# Side-chain swaps in a minibinder against an Acinetobacter barstar family protein

The target is a barstar family protein from Acinetobacter.

Target sequence: MNESNKLPEQILTIDGARINDIAGFYAEINRVFMSQEDWQLGISLDALDDMLYGGYGAAQGNAPVRLRWLNAEHSRSRLDIAATHAHYLEKLSRPDTFSYQHWLGKFHALEVGQGPTYFEQICQVIAGHPRFTLELA

Starting binder sequence: VITVVQYSYIESEKSINAVFLFRADDGTKVLVILNQPDSDEPFEIEVVPINAELDEDEIEEFRAAGEEELEELL

Backbone model:
Amino acid sequence: MNESNKLPEQILTIDGARINDIAGFYAEINRVFMSQEDWQLGISLDALDDMLYGGYGAAQGNAPVRLRWLNAEHSRSRLDIAATHAHYLEKLSRPDTFSYQHWLGKFHALEVGQGPTYFEQICQVIAGHPRFTLELA
Amino acid sequence: VITVVQYSYIESEKSINAVFLFRADDGTKVLVILNQPDSDEPFEIEVVPINAELDEDEIEEFRAAGEEELEELL
């Protein structure tokens, strides 16, 4: 009996114990997804979102992907409110590059409990791609 | 008493940009943003209250705190 009509689920695993800050998250993403490419993904949620469409890297193509995030609670604690504050403060210190009003608004929302942490933003980006199933372990 | 919770300081060849997040004893949080767009320019300083309204004296207190913190980094 031939089952060639179904795309098998691909499993990719990132190790949250290796993720101690925002740059560390992208280092782990590059290690797992981009090892066969001759370039590295930039450090941004837009770059992550672009990669998840499947045009390059280990997840290229149309197969469903189960993304296992091992030790996710460690990553959550390192990409928490404090890390997100630091991220926004850095953006506000680069007014020539980044929209002042946009990033100030994000900072304010986070401070009053209305905005997502960076960990939550990563999860939201992944959730925007139905091809991916995020497994927090 | 006002303490620095977090800050960012970026210096380039021509500009200095700093942001300080302050917290007062009563839980008031304020950003002080200090930008020097060119080495020949004065610092432009903005006091941005986050979770409370500030009167004029409080604004000056945070502005001075931001200037003091920036001077320690220069």

All structures and binding outcomes here come from computation, not from measurement.

## Candidate 1

Swapping L to R at position 31 of the binder is predicted to weaken binding. L31, on strand 3, rests against target F107, while the arginine version cannot be placed reliably. A charged group probably makes a poor substitute in this hydrophobic contact.

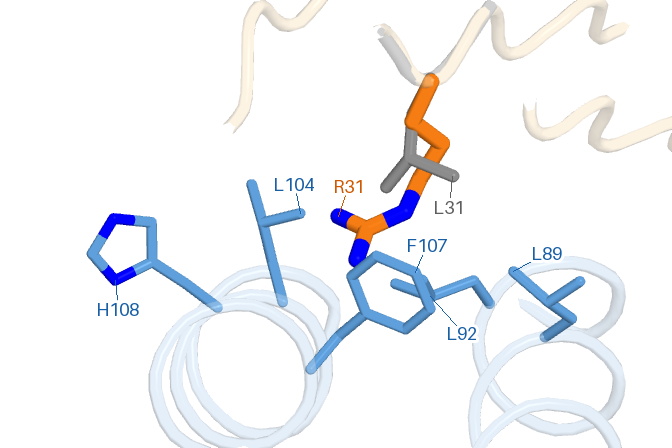
L to R at position 31, overlaid on the earlier pose near target F107, with the old side chain gray, the new one orange and target residues blue. The close-ups each come from a single predicted structure, whose polar contacts are dashed; the text goes by what most predictions agree on, which may be fewer bonds.

## Candidate 2

With S to K at position 8, the binder scores below the starting design. S8, on strand 1, touches target L89 and hydrogen-bonds to target S93. The variant's binding mode is uncertain, but lysine may be too long to replace that small hydroxyl.

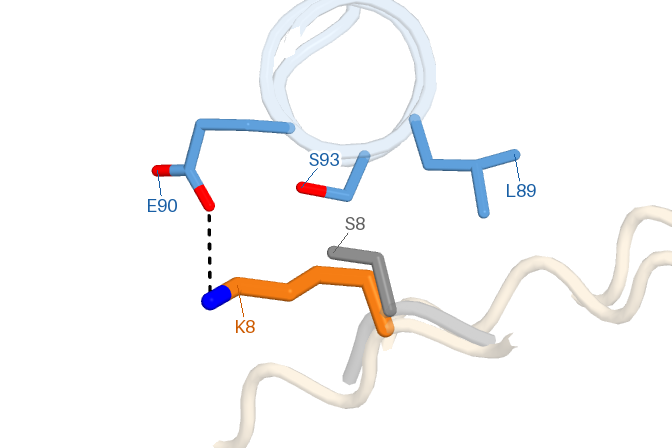
S to K at position 8, beside target L89, E90 and S93.

## Candidate 3

Together, Q to T at position 6 and L to N at position 31 are predicted to diminish binding. Originally, Q6 hydrogen-bonds to the backbone of target A82 and L31 meets target F107. Threonine may lack the reach and asparagine the hydrophobic surface, though no dependable structure confirms either idea.

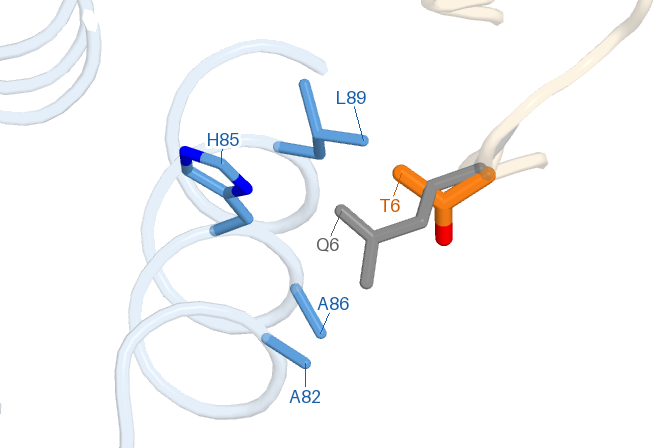
Q to T at position 6, overlaid on the earlier pose near target A82 and H85.

## Candidate 4

This candidate pairs I to V at position 10 with N to A at position 17, and scores below the start. I10 contacts target S93 and R94, while N17 contacts target S93 and P95. Trimming both plausibly costs contact surface, although the new arrangement is unresolved.

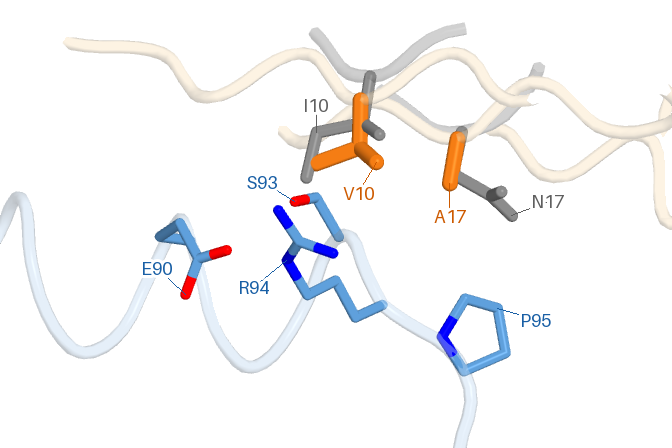
I to V at position 10 and N to A at position 17, with target S93, R94 and P95.

## Candidate 5

Combining Q to R at position 6, Y to T at position 7 and I to V at position 10 is predicted to weaken binding. The original residues bond to target A82, graze target L89 and lie against target S93 and R94, respectively. The variant has no trustworthy placement, and no single swap can be blamed.

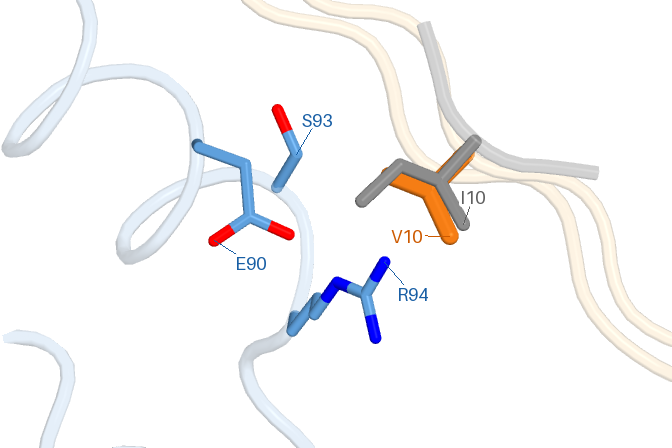
I to V at position 10, near target E90, S93 and R94.

## Candidate 6

On its own, I to M at position 10 scores below the start. Flexible methionine may fit against target S93 and R94 less well than branched isoleucine, but its contacts cannot be assigned with confidence.

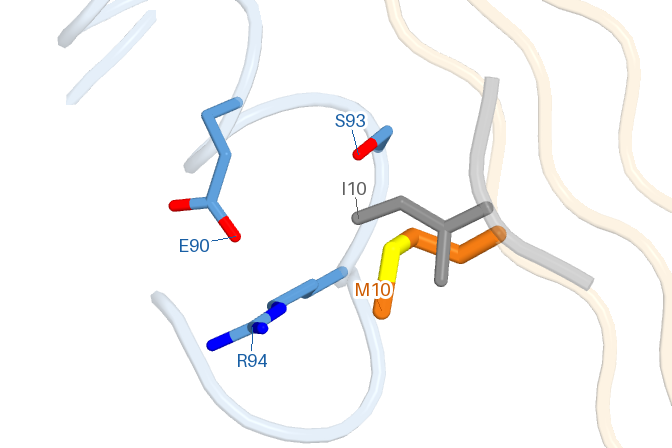
I to M at position 10, near target E90, S93 and R94.

## Candidate 7

Changing K to Y at position 29 is predicted to diminish binding. K29, on strand 3, forms a salt bridge with target E111. No clear complex emerges with tyrosine, and losing the charge pair is the likely cost.

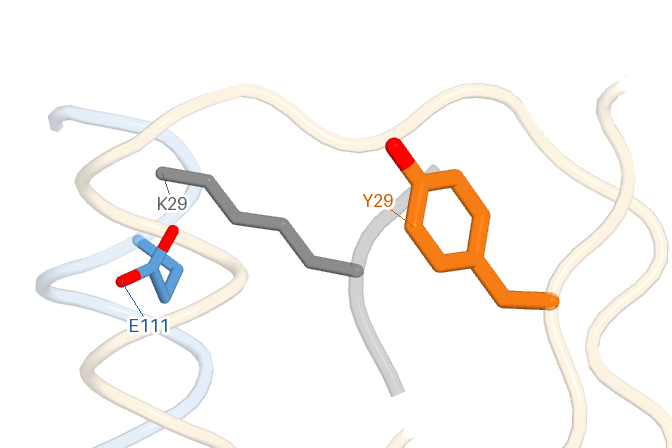
K to Y at position 29, overlaid on the earlier pose beside target E111.

## Candidate 8

A binder carrying Q to E at position 6, S to F at position 8 and A to P at position 18 scores below the start. Its placement is uncertain, leaving several possible causes. The swaps alter the hydrogen-bond partners of target A82 and S93, and although A18 only brushes target S93, proline could distort strand 2.

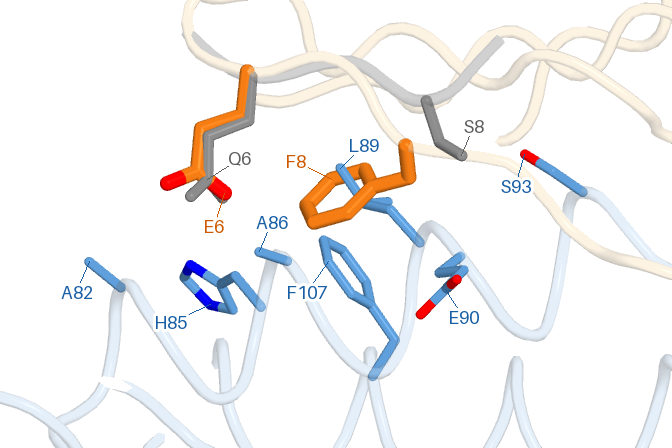
S to F at position 8 and Q to E at position 6, overlaid on the earlier pose near target A82, L89 and S93.

## Candidate 9

Making Q to R at position 6 alongside L to F at position 31 is predicted to weaken binding. Larger side chains might disturb the original contacts with target A82 and F107, but the modelled complex is too doubtful to tell.

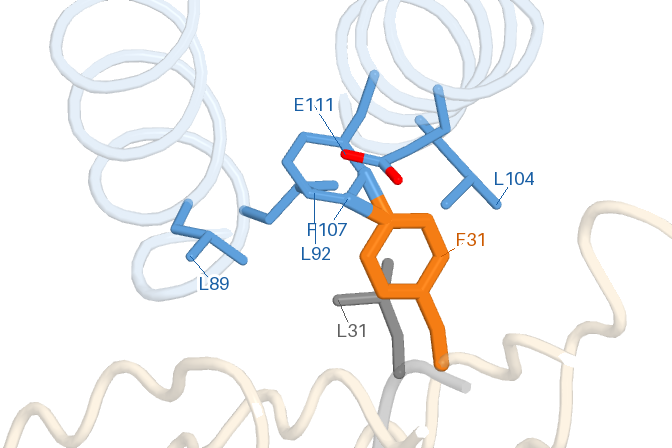
L to F at position 31, among target L89, L92, L104 and F107.

## Candidate 10

The swap of L to I at position 21 scores below the start. L21, on strand 2, leans on target F107. Isoleucine gives no reliable structure, but since it is similarly hydrophobic, its branching nearer the backbone may be responsible.

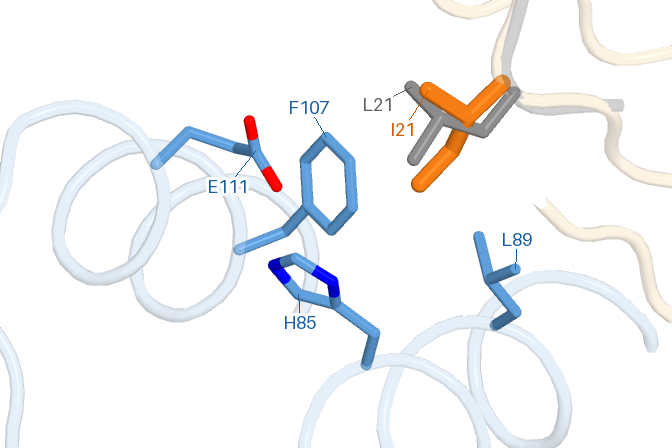
L to I at position 21, with target H85, L89, F107 and E111.

## Candidate 11

Going from V to W at position 19 is predicted to diminish binding, so the start remains the best design so far. V19 nestles against target L92 and S93. Tryptophan may be too bulky there, though where this variant sits is unclear.

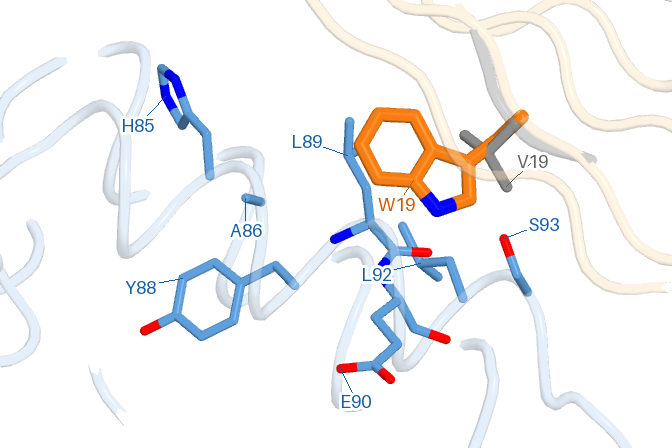
V to W at position 19, overlaid on the earlier pose near target L89, L92 and S93.

## Candidate 12

Swapping I to F at position 33 is predicted to strengthen binding greatly, and is carried forward. I33, on strand 3, touches target Y100, whereas F33 reaches both Y100 and L92 of the target. The ring probably fills this hydrophobic patch more completely. That apparently outweighs binder V19 losing contact with target L92, and binder V48 with target L104.

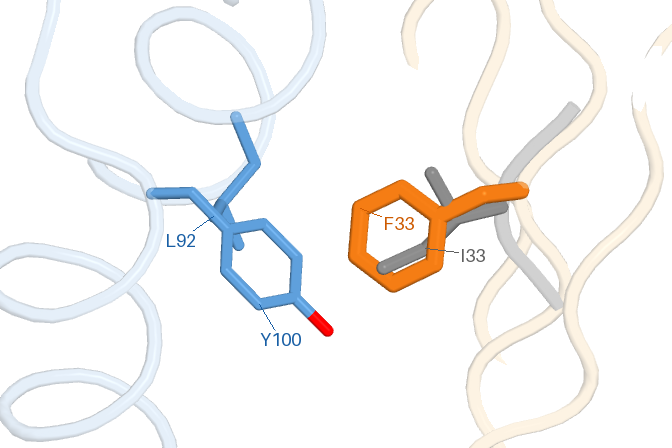
I to F at position 33, with target L92 and Y100.

## Candidate 13

With Q to K at position 6 and F to I at position 33, the binder scores far below the best design so far. It has no convincing placement. Removing the ring from target L92 and Y100 could explain much of the drop, though replacing the partner of target A82 may contribute. The binder keeps Q6 and F33.

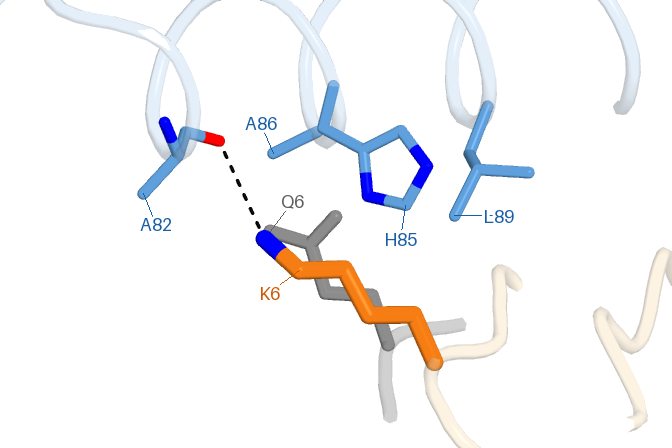
Q to K at position 6, near target A82, H85, A86 and L89.

## Candidate 14

Changing L to Y at position 21 is predicted to boost binding, so Y21 joins F33 in the best design so far. Tyrosine preserves the contact with target F107 and adds a hydrogen bond to target E111. Unlike leucine or isoleucine, it offers a ring with a polar tip, which seems to suit these neighbouring aromatic and acidic residues.

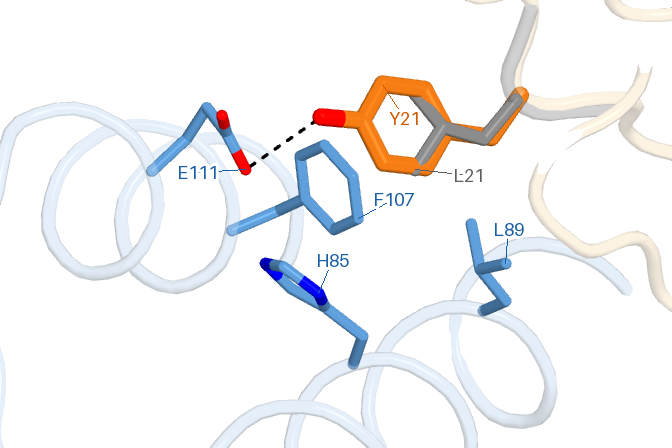
L to Y at position 21, with target H85, F107 and E111.

## Candidate 15

This candidate pairs P to R at position 37 with I to L at position 50, and scores above the best design so far. Both loop swaps are kept. Position 37 has no lasting target contact either way. I50 lies against target F107 and E111, while L50 meets target F107 and H108, with a backbone hydrogen bond to H108. Binder E46 also bonds to target Y100.

Both hydrogen bonds appeared in the starting design too, so they are recovered here. Leucine may seat the loop better, but neither swap is tested alone.

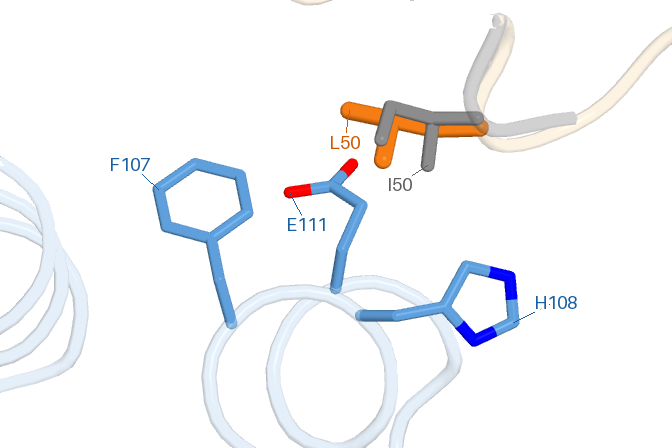
I to L at position 50, beside target F107, H108 and E111.

## Candidate 16

The swap of S to E at position 12 is predicted to leave binding about the same, and is not adopted. S12 has no persistent target contact, while E12 forms a salt bridge with target R94. The attraction may only repay the cost of pulling the charges away from water.

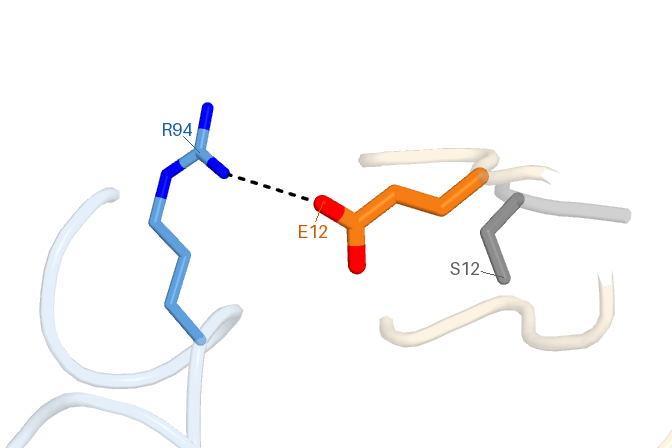
S to E at position 12, beside target R94.

## Candidate 17

Going from N to E at position 17 is predicted to weaken binding sharply, so N17 stays. Asparagine fits against target S93 and P95. Glutamate's extra length or its charge may be unwelcome there, but the variant cannot be positioned well enough to decide.

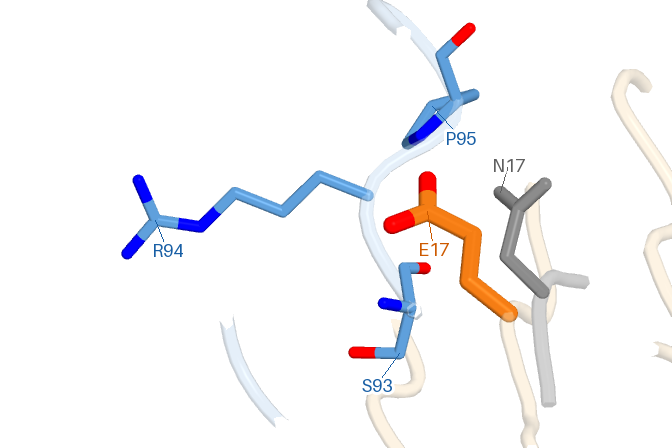
N to E at position 17, near target S93, R94 and P95.

## Candidate 18

Together, Y to F at position 9, S to E at position 12 and E to D at position 41 score about level with the best design so far, which is retained. Positions 9 and 41 make no stable target contact before or after. E12 merely grazes target R94 this time, suggesting that its salt bridge is easily lost.

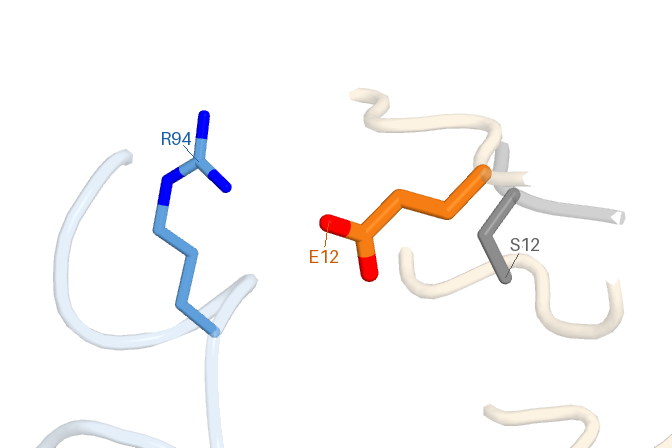
S to E at position 12, with target R94.

## Candidate 19

Combining V to L at position 5, I to T at position 10 and S to E at position 12 is predicted to boost binding, and all are kept. T10 retains isoleucine's contacts with target S93 and R94 and adds a hydrogen bond to S93. Elsewhere, binder Y21 gains contact with target H85, and binder L50 with target E111.

Position 5 still has no consistent target contact, and E12 now sits near the like charge of target D96. Threonine's branched shape and hydroxyl offer a plausible explanation for the gain, but no candidate isolates that swap.

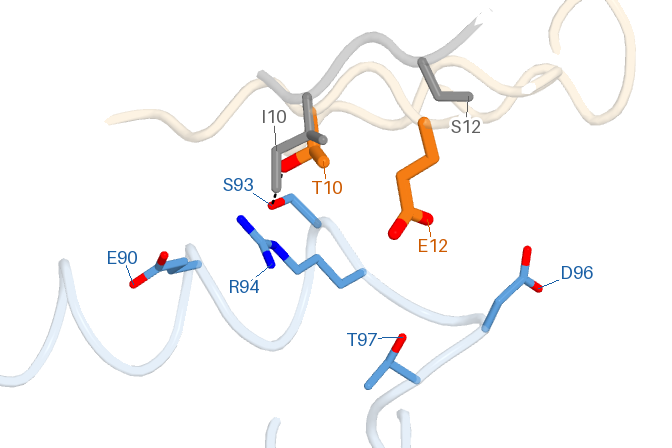
I to T at position 10 and S to E at position 12, with target S93, R94 and D96.

## The resulting design and what the target wants

Candidate 19 is the best overall and scores far above the start. Its new residues are L5, T10, E12, Y21, F33, R37 and L50, and its interface is predicted with confidence.

Final binder sequence: VITVLQYSYTEEEKSINAVFYFRADDGTKVLVFLNQRDSDEPFEIEVVPLNAELDEDEIEEFRAAGEEELEELL

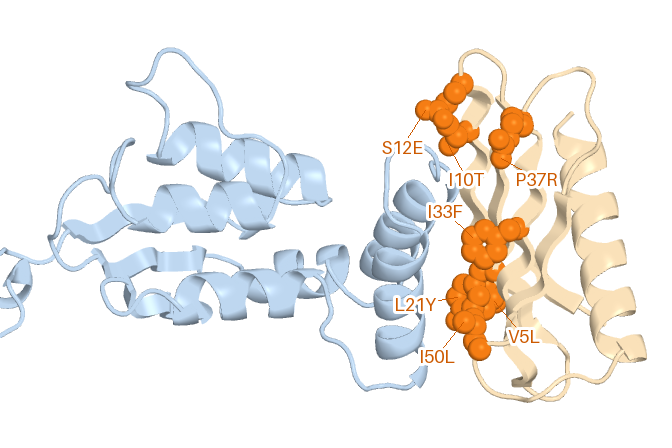
The whole final complex, with the target pale blue, the binder pale orange and side chains that differ from the start as orange spheres.

The predictions favor aromatic side chains at binder positions 33 and 21: phenylalanine against target L92 and Y100, and tyrosine against target H85 and F107, bonding to target E111. These have the clearest support, since each improves predicted binding alone. Around them sit aliphatic residues: V19 against target L89, L92 and S93, L31 and L50 against target F107, and V48 against target L104. The V19 and V48 contacts lost when F33 arrives are present again in the final model.

Near target S93, the predictions favor compact polar side chains, namely binder S8, N17 and, less certainly, T10. They also favor keeping positive K29 opposite target E111. Binder Q6 and E46 supply hydrogen bonds to target A82 and Y100, though Q6 is only changed alongside other swaps and E46 is never varied.

The predictions argue against tryptophan at binder position 19, lysine at 8, methionine at 10, isoleucine at 21, arginine at 31 and especially glutamate at 17. A new salt bridge from position 12 brings no clear predicted gain by itself.